# A helical minibinder for Pseudomonas dihydrofolate reductase

The binder covered a patch of Pseudomonas dihydrofolate reductase made of loops and the edges of neighbouring helices, with prolines, leucines and aromatic rings lying among polar and positively charged side chains. All structures and binding outcomes here were computed, and none was measured.

Target sequence: MHNLCLIAAFGNNGQVGLNKQLPWDLPEELKHFKDTTLKSTVIMGRETFQSIGFPLPNRNNIVISSKLTYLPGVTIFRTLDDALESVKSHPRVFVIGGPSLWQEALDKADHLVLSEVNYDGEADVSLPESFFEGVRKDFVIKVVRHKPEFTATFWTRARPV

Starting binder, 63 residues: MKLSIKEKYAIIEVLDERLNELFEINEEVKKSDPEFAEKIDREMEVLKKLYKKLYNEIFAEMQ

Two binder helices met this surface. The first ran past target Pro72, Pro57 and Lys34, and the second lay over target Phe54, Phe49 and Leu68. Each variant was made from the current lead, the best design up to that point, and compared with it.

## Glutamate in place of Lys30

Glu30 strengthened the predicted interaction relative to the starting binder and was carried forward. On the first helix, Lys30 had sat near target Lys34, positive charge beside positive charge. Glutamate made little contact there, so the gain probably came from relieving repulsion.

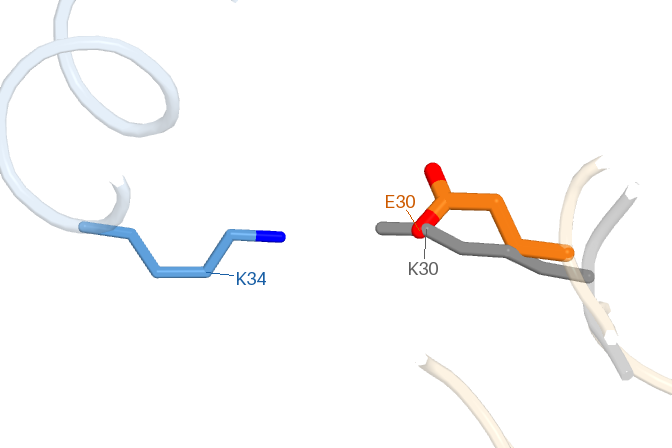
Glutamate in place of Lys30 near target Lys34, with the old side chain gray, the new one orange and the target's residues blue. Throughout, dashed lines are the polar contacts of just the one model drawn; the description keeps to bonds found in a majority of the models.

## Methionine in place of Tyr51, glutamate in place of Phe59

These second-helix swaps shifted predicted binding very favorably, and both entered the current lead. Tyr51 had covered target Gly53, Phe54 and Pro55 and hydrogen-bonded to the Pro72 backbone. Met51 touched only Phe54, while binder Tyr55 spread onto Phe54 and Pro55, perhaps using the vacated room. Where Phe59 had rested against target Arg46, Glu59 formed a salt bridge, adding a hydrogen bond to target Gln50. Neither swap could be credited alone.

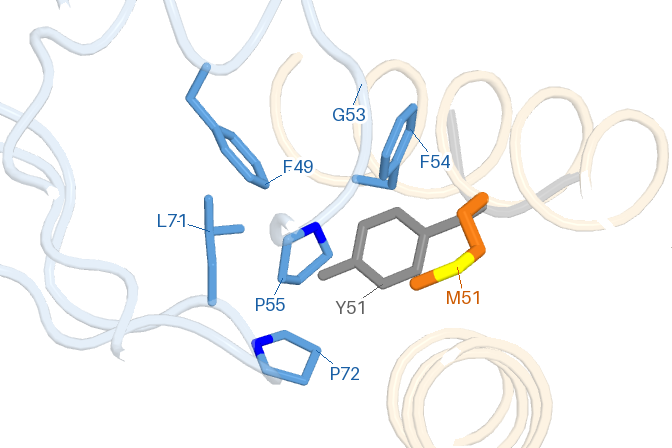
Methionine in place of Tyr51, with target Phe49, Gly53, Phe54, Pro55 and Pro72.

## Serine in place of Leu19, tyrosine in place of Glu24, aspartate in place of Gln63

With these swaps the design ended up a much weaker predicted binder. Leu19 had packed against target Phe54 and Pro57, whereas the small, polar serine only grazed Pro57. Positions 24 and 63 had little contact before or after, making the lost hydrophobic packing the likeliest cause.

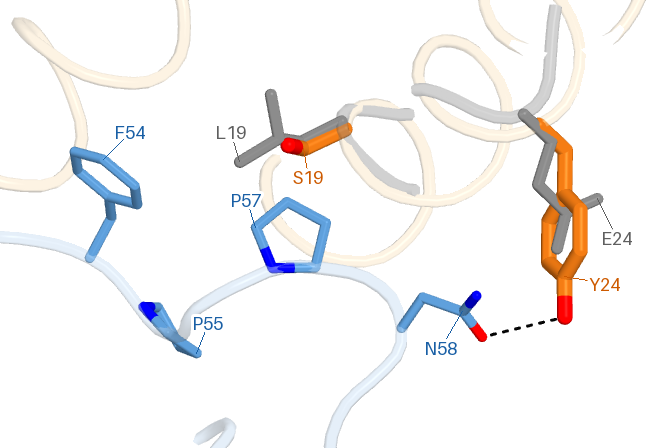
Serine in place of Leu19 and tyrosine in place of Glu24, with target Phe54, Pro55, Pro57 and Asn58.

## Tyrosine in place of Glu59

The Tyr59 variant was dropped, with far worse predicted binding. It could not be placed on the target reliably, so its contacts were unknown. Tyrosine removed the charge that had paired with target Arg46, and its ring may have fitted poorly beside target Gln50 and Leu68.

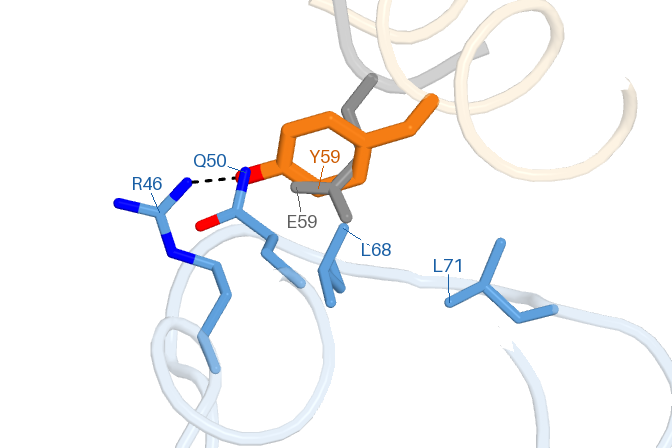
Tyrosine in place of Glu59, with target Arg46, Gln50, Leu68 and Leu71.

## Arginine in place of Lys48

After the swap to Arg48, the target was predicted to be bound less well than by the current lead. Both side chains carried a positive charge and lay against target Phe54, so the contacts did not explain the loss.

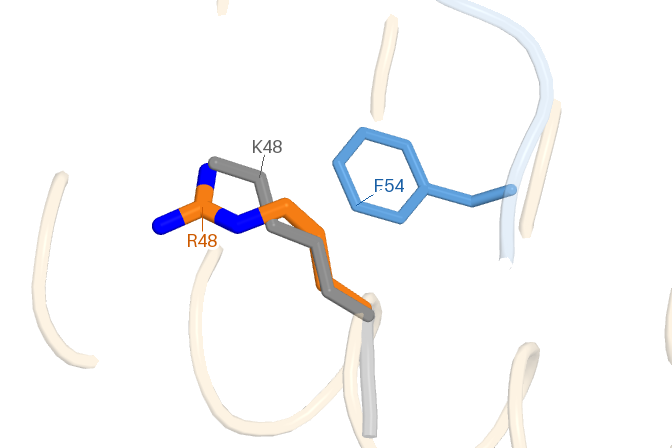
Arginine in place of Lys48 beside target Phe54.

## Glutamine in place of Tyr9, phenylalanine in place of Tyr55, leucine in place of Glu59

This variant was predicted to bind about as strongly as the current lead, which stayed. Gln9 still touched target Tyr70 and Pro72. Phe55 kept most of the tyrosine's packing but had no hydroxyl for the target Pro72 backbone. Leu59 gave up the polar bonds to target Arg46 and Gln50 and reached Leu71, so new hydrophobic contact may have offset the losses.

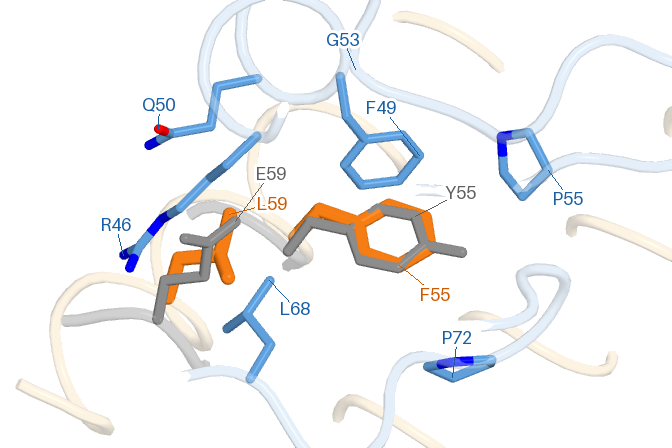
Phenylalanine in place of Tyr55 and leucine in place of Glu59, with target Arg46, Phe49, Gln50, Leu68 and Pro72.

## Glycine in place of Ile12, lysine in place of Glu27

Relative to the current lead, this pair greatly weakened the predicted interaction. The binder settled in a different pose, without the packing of Ile12 on target Pro72 or the salt bridge from Glu27 to target Lys34. Glycine tends to destabilize helices and lysine could repel Lys34, so either might have been responsible.

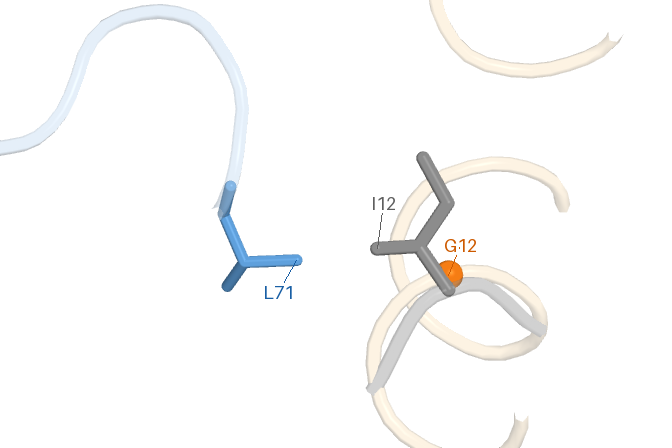
Glycine in place of Ile12 near target Leu71, with the old binder laid onto the new pose.

## Glutamine in place of Asn20

Gln20 shifted predicted binding unfavorably. Like asparagine, it touched target Pro57 and hydrogen-bonded to the Asn58 backbone. Elsewhere, binder Tyr55 lost its packing on target Pro72. The longer side chain may have nudged the binder, but the local contacts offered no explanation.

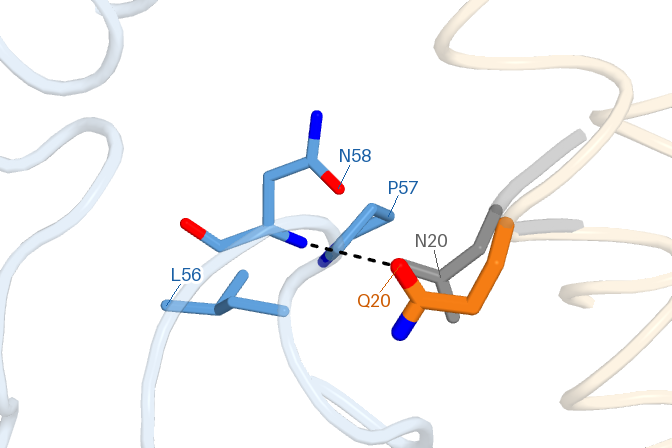
Glutamine in place of Asn20, with target Leu56, Pro57 and Asn58.

## Valine in place of Leu19, threonine in place of Phe23, leucine in place of Glu59

These swaps left a much weaker predicted binder, with no dependable pose. Phe23 had spanned target Lys34, Leu38, Pro57 and Asn58, with binder Leu19 also on Pro57. Leu59 had been tolerated earlier, which pointed toward the shorter, beta-branched replacements on the first helix.

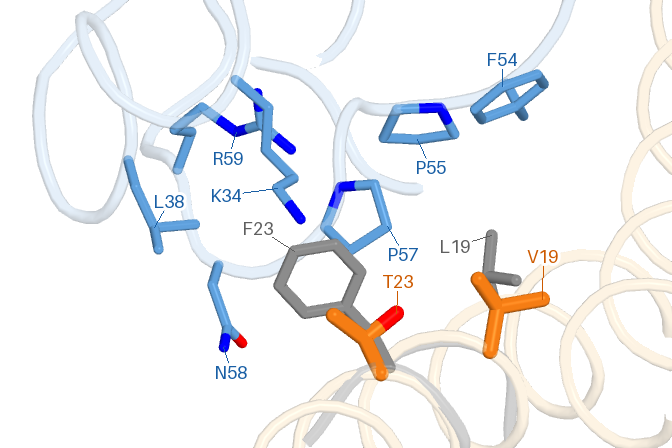
Threonine in place of Phe23 and valine in place of Leu19, laid onto the earlier design's pose by target Lys34, Leu38, Phe54 and Pro57.

## Leucine in place of Phe23

The Leu23 variant was discarded, as it was predicted to bind far worse. Leucine kept target Pro57 and Asn58 but no longer reached Lys34 or Leu38, and binder Glu27 lost its salt bridge to Lys34. This single swap suggested that the site needed the breadth of the ring as well as its hydrophobicity.

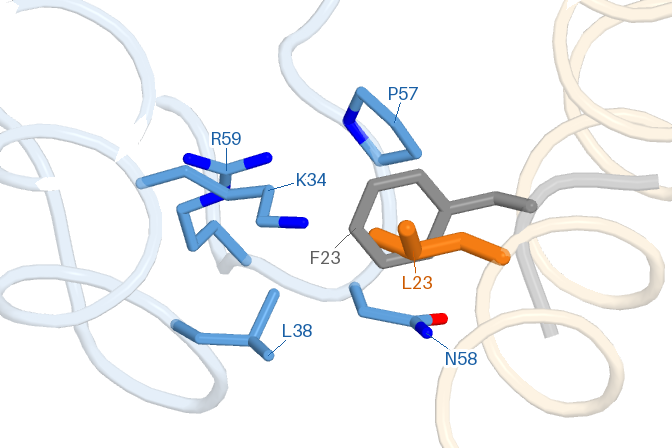
Leucine in place of Phe23, with target Lys34, Leu38, Pro57 and Asn58.

## Isoleucine in place of Tyr9, asparagine in place of Phe23, isoleucine in place of Glu59

Following these swaps, the target was expected to be bound far less well than by the current lead. Ile9 kept target Pro72 but lost Tyr70. Ile59 traded polar bonds for packing that extended to target Phe49 and Leu71. Asn23 only brushed target Lys34 and Asn58, so the missing ring was again the main suspect.

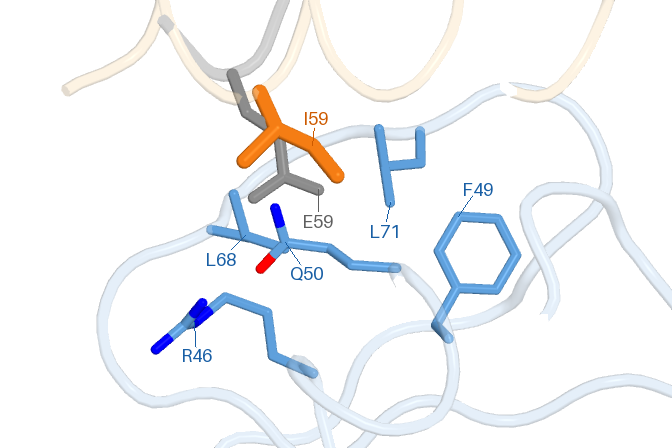
Isoleucine in place of Glu59, with target Arg46, Phe49, Gln50, Leu68 and Leu71.

## Serine in place of Leu19, tryptophan in place of Glu27, tyrosine in place of Met51

This variant was predicted to bind much more weakly than the current lead, and its placement was too uncertain to give contacts. It removed the leucine from target Phe54 and Pro57, took away the charge facing target Lys34 and restored bulk beside binder Tyr55. Any of these could have contributed.

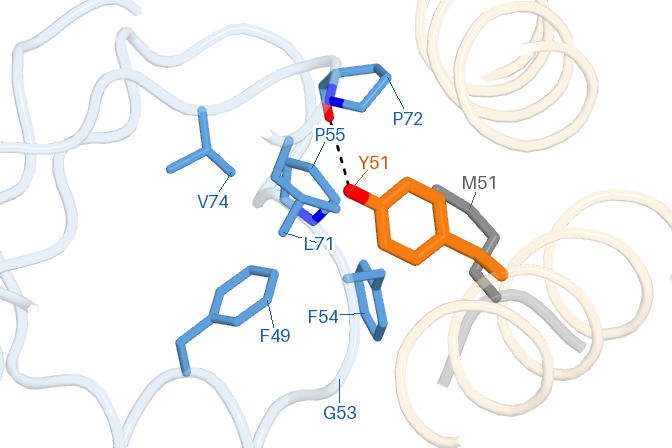
Tyrosine in place of Met51, with target Phe49, Gly53, Phe54, Pro55 and Pro72.

## Asparagine in place of Asp16, alanine in place of Leu19, lysine in place of Asn20

Against the current lead, these first-helix swaps weakened the predicted interaction. Asn16 gained packing on target Pro55, but Ala19 fell short of target Phe54 and Pro57, and Lys20 lost both Pro57 and the hydrogen bond to the Asn58 backbone. Uncovering Pro57 probably outweighed the new contact.

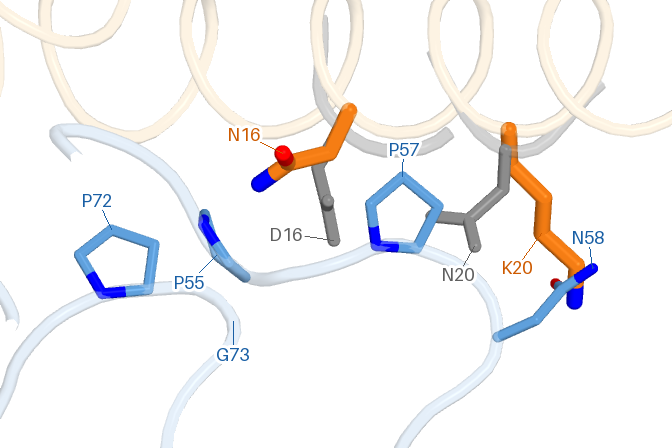
Asparagine in place of Asp16 and lysine in place of Asn20, with target Pro55, Pro57 and Asn58.

## Valine in place of Asn20, isoleucine in place of Phe23, tryptophan in place of Lys48

Placed in the current lead, this set shifted predicted binding very unfavorably. No reliable pose emerged. Valine could not make the side-chain hydrogen bond of Asn20, and tryptophan added bulk near target Phe54, though losing Phe23 might have been enough by itself.

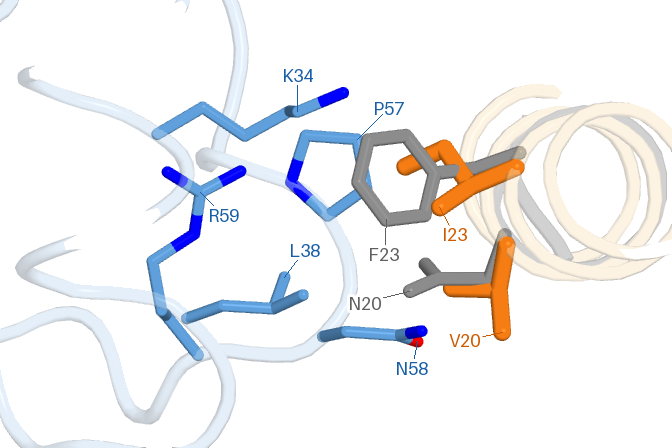
Isoleucine in place of Phe23 and valine in place of Asn20, laid onto the earlier design's pose by target Lys34, Leu38, Pro57 and Asn58.

## Tryptophan in place of Asp16, leucine in place of Glu59

With these swaps, predicted binding ended up much like that of the current lead, which was retained. Asp16 had hardly met the target, whereas Trp16 lay across target Pro55, Leu56, Pro57 and Gly73. Leu59 again exchanged the salt bridge to target Arg46 for contact with Leu71. The broader contact brought no net gain.

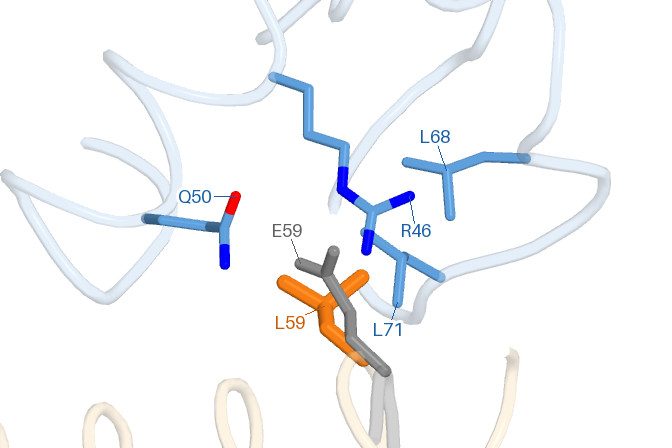
Leucine in place of Glu59, with target Arg46, Gln50, Leu68 and Leu71.

## Valine in place of Lys48, valine in place of Tyr55, phenylalanine in place of Ile58

This variant was dropped for far worse predicted binding. Val48 still touched target Phe54, and Phe58 gained packing on target Tyr70 and Leu71. Val55, however, kept only target Phe49 and Leu71, losing the stretch from Gly53 to Pro55 and the hydrogen bond to Pro72. Binder Glu59 also lost its salt bridge. Removing the central ring was the likeliest cause.

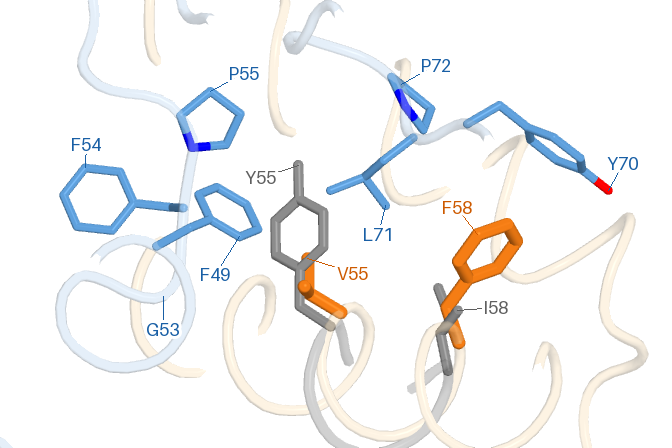
Valine in place of Tyr55 and phenylalanine in place of Ile58, with target Phe49, Phe54, Pro55, Tyr70, Leu71 and Pro72.

## Alanine in place of Tyr9, asparagine in place of Glu24, isoleucine in place of Glu59

Following these swaps, the target was predicted to be bound better, and the variant became the current lead. Ala9 kept target Pro72 while releasing Tyr70. Asn24 hydrogen-bonded to target Asn58, which Glu24 had only grazed, though binder Asn20 lost its own bond to that residue. Ile59 gave up the salt bridge and packed on target Phe49, Gln50, Leu68 and Leu71, while binder Asn56 took over hydrogen bonding to Gln50. No swap was isolated, but the result suggested that Ile59 had not caused the earlier loss alongside Asn23.

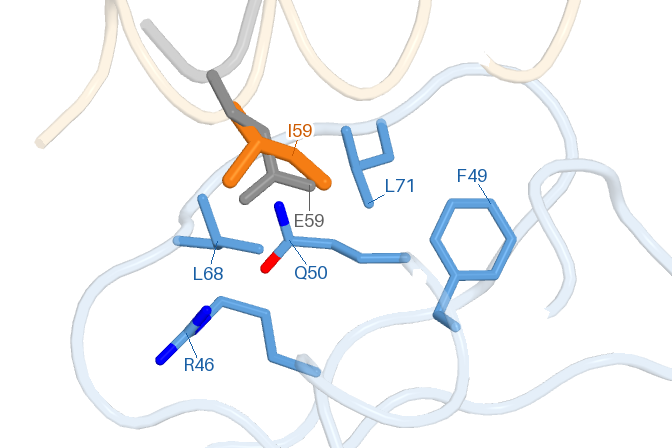
Isoleucine in place of Glu59 among target Arg46, Phe49, Gln50, Leu68 and Leu71.

## Isoleucine in place of Phe23, isoleucine in place of Lys48

This design was predicted to bind much more weakly than the current lead. Ile48 maintained contact with target Phe54, but Ile23 retained only target Pro57. Binder Leu19 and Asn20 came off Pro57 and Asn24 lost its hydrogen bond, suggesting that Phe23 had held this stretch of helix in position.

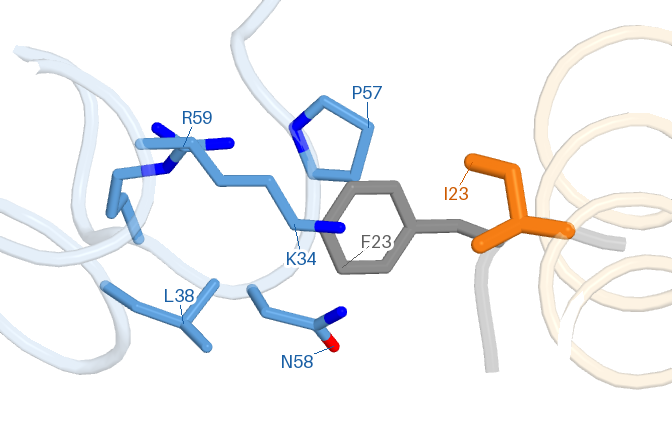
Isoleucine in place of Phe23, with target Lys34, Leu38, Pro57 and Asn58.

## Tyrosine in place of Met51, phenylalanine in place of Tyr55, phenylalanine in place of Ile59

Relative to the current lead, these swaps made the predicted interaction far weaker. Tyr51 reclaimed target Pro55 and the Pro72 backbone, while Phe55 moved toward target Gln50 and Leu68. Phe59 left the hydrophobic patch for target Arg46 and Lys67, and binder Leu19 lost its packing. Phe55 had been tolerated beside Met51, so crowding among the rings was a plausible cause.

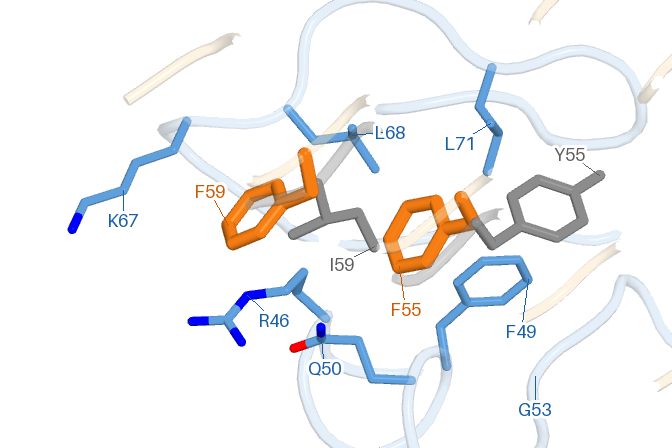
Phenylalanine in place of both Tyr55 and Ile59, with target Arg46, Phe49, Gln50, Lys67, Leu68 and Leu71.

## The resulting design

The best design carried Ala9, Asn24, Glu30, Met51 and Ile59. It was predicted to bind far better than the starting binder, with a confidently modelled interface in which both Glu27 and Glu30 formed salt bridges to target Lys34.

Final binder: MKLSIKEKAAIIEVLDERLNELFNINEEVEKSDPEFAEKIDREMEVLKKLMKKLYNEIIAEMQ

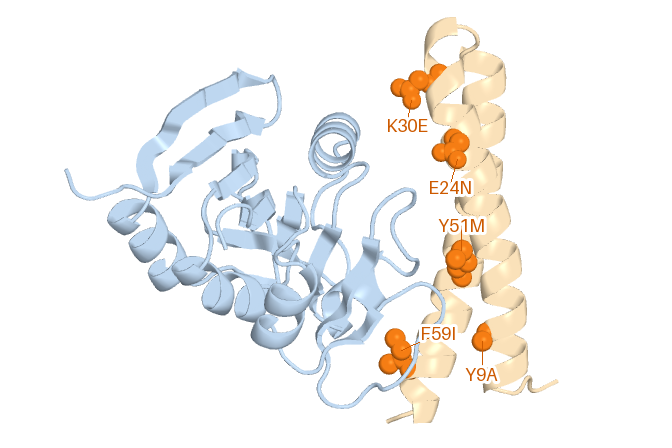
The final complex, with the target pale blue, the binder pale orange and side chains that differ from the start as orange spheres.

## What the predictions favored at this surface

On the first helix, the predictions favored phenylalanine at binder position 23, spanning target Lys34, Leu38 and Pro57, and leucine at 19 over target Phe54 and Pro57. Every variant that shrank either fared worse, although only position 23 was tested alone. Acidic residues at 27 and 30 suited target Lys34, and asparagines at 20 and 24 suited the loop around target Asn58. Position 9 did not need a ring.

On the second helix, they favored an aromatic residue at 55, lying across target Phe49, Phe54, Pro55 and Pro72, with a slim methionine at 51. Position 59 accepted glutamate facing target Arg46 or an aliphatic side chain on target Leu68 and Leu71, with isoleucine in the best design. Lysine was preferred to arginine at 48.

The changes to avoid were small side chains at 19, 23 or 55, positive charge near target Lys34, rings at 51 or 59 and, less certainly, glycine at 12.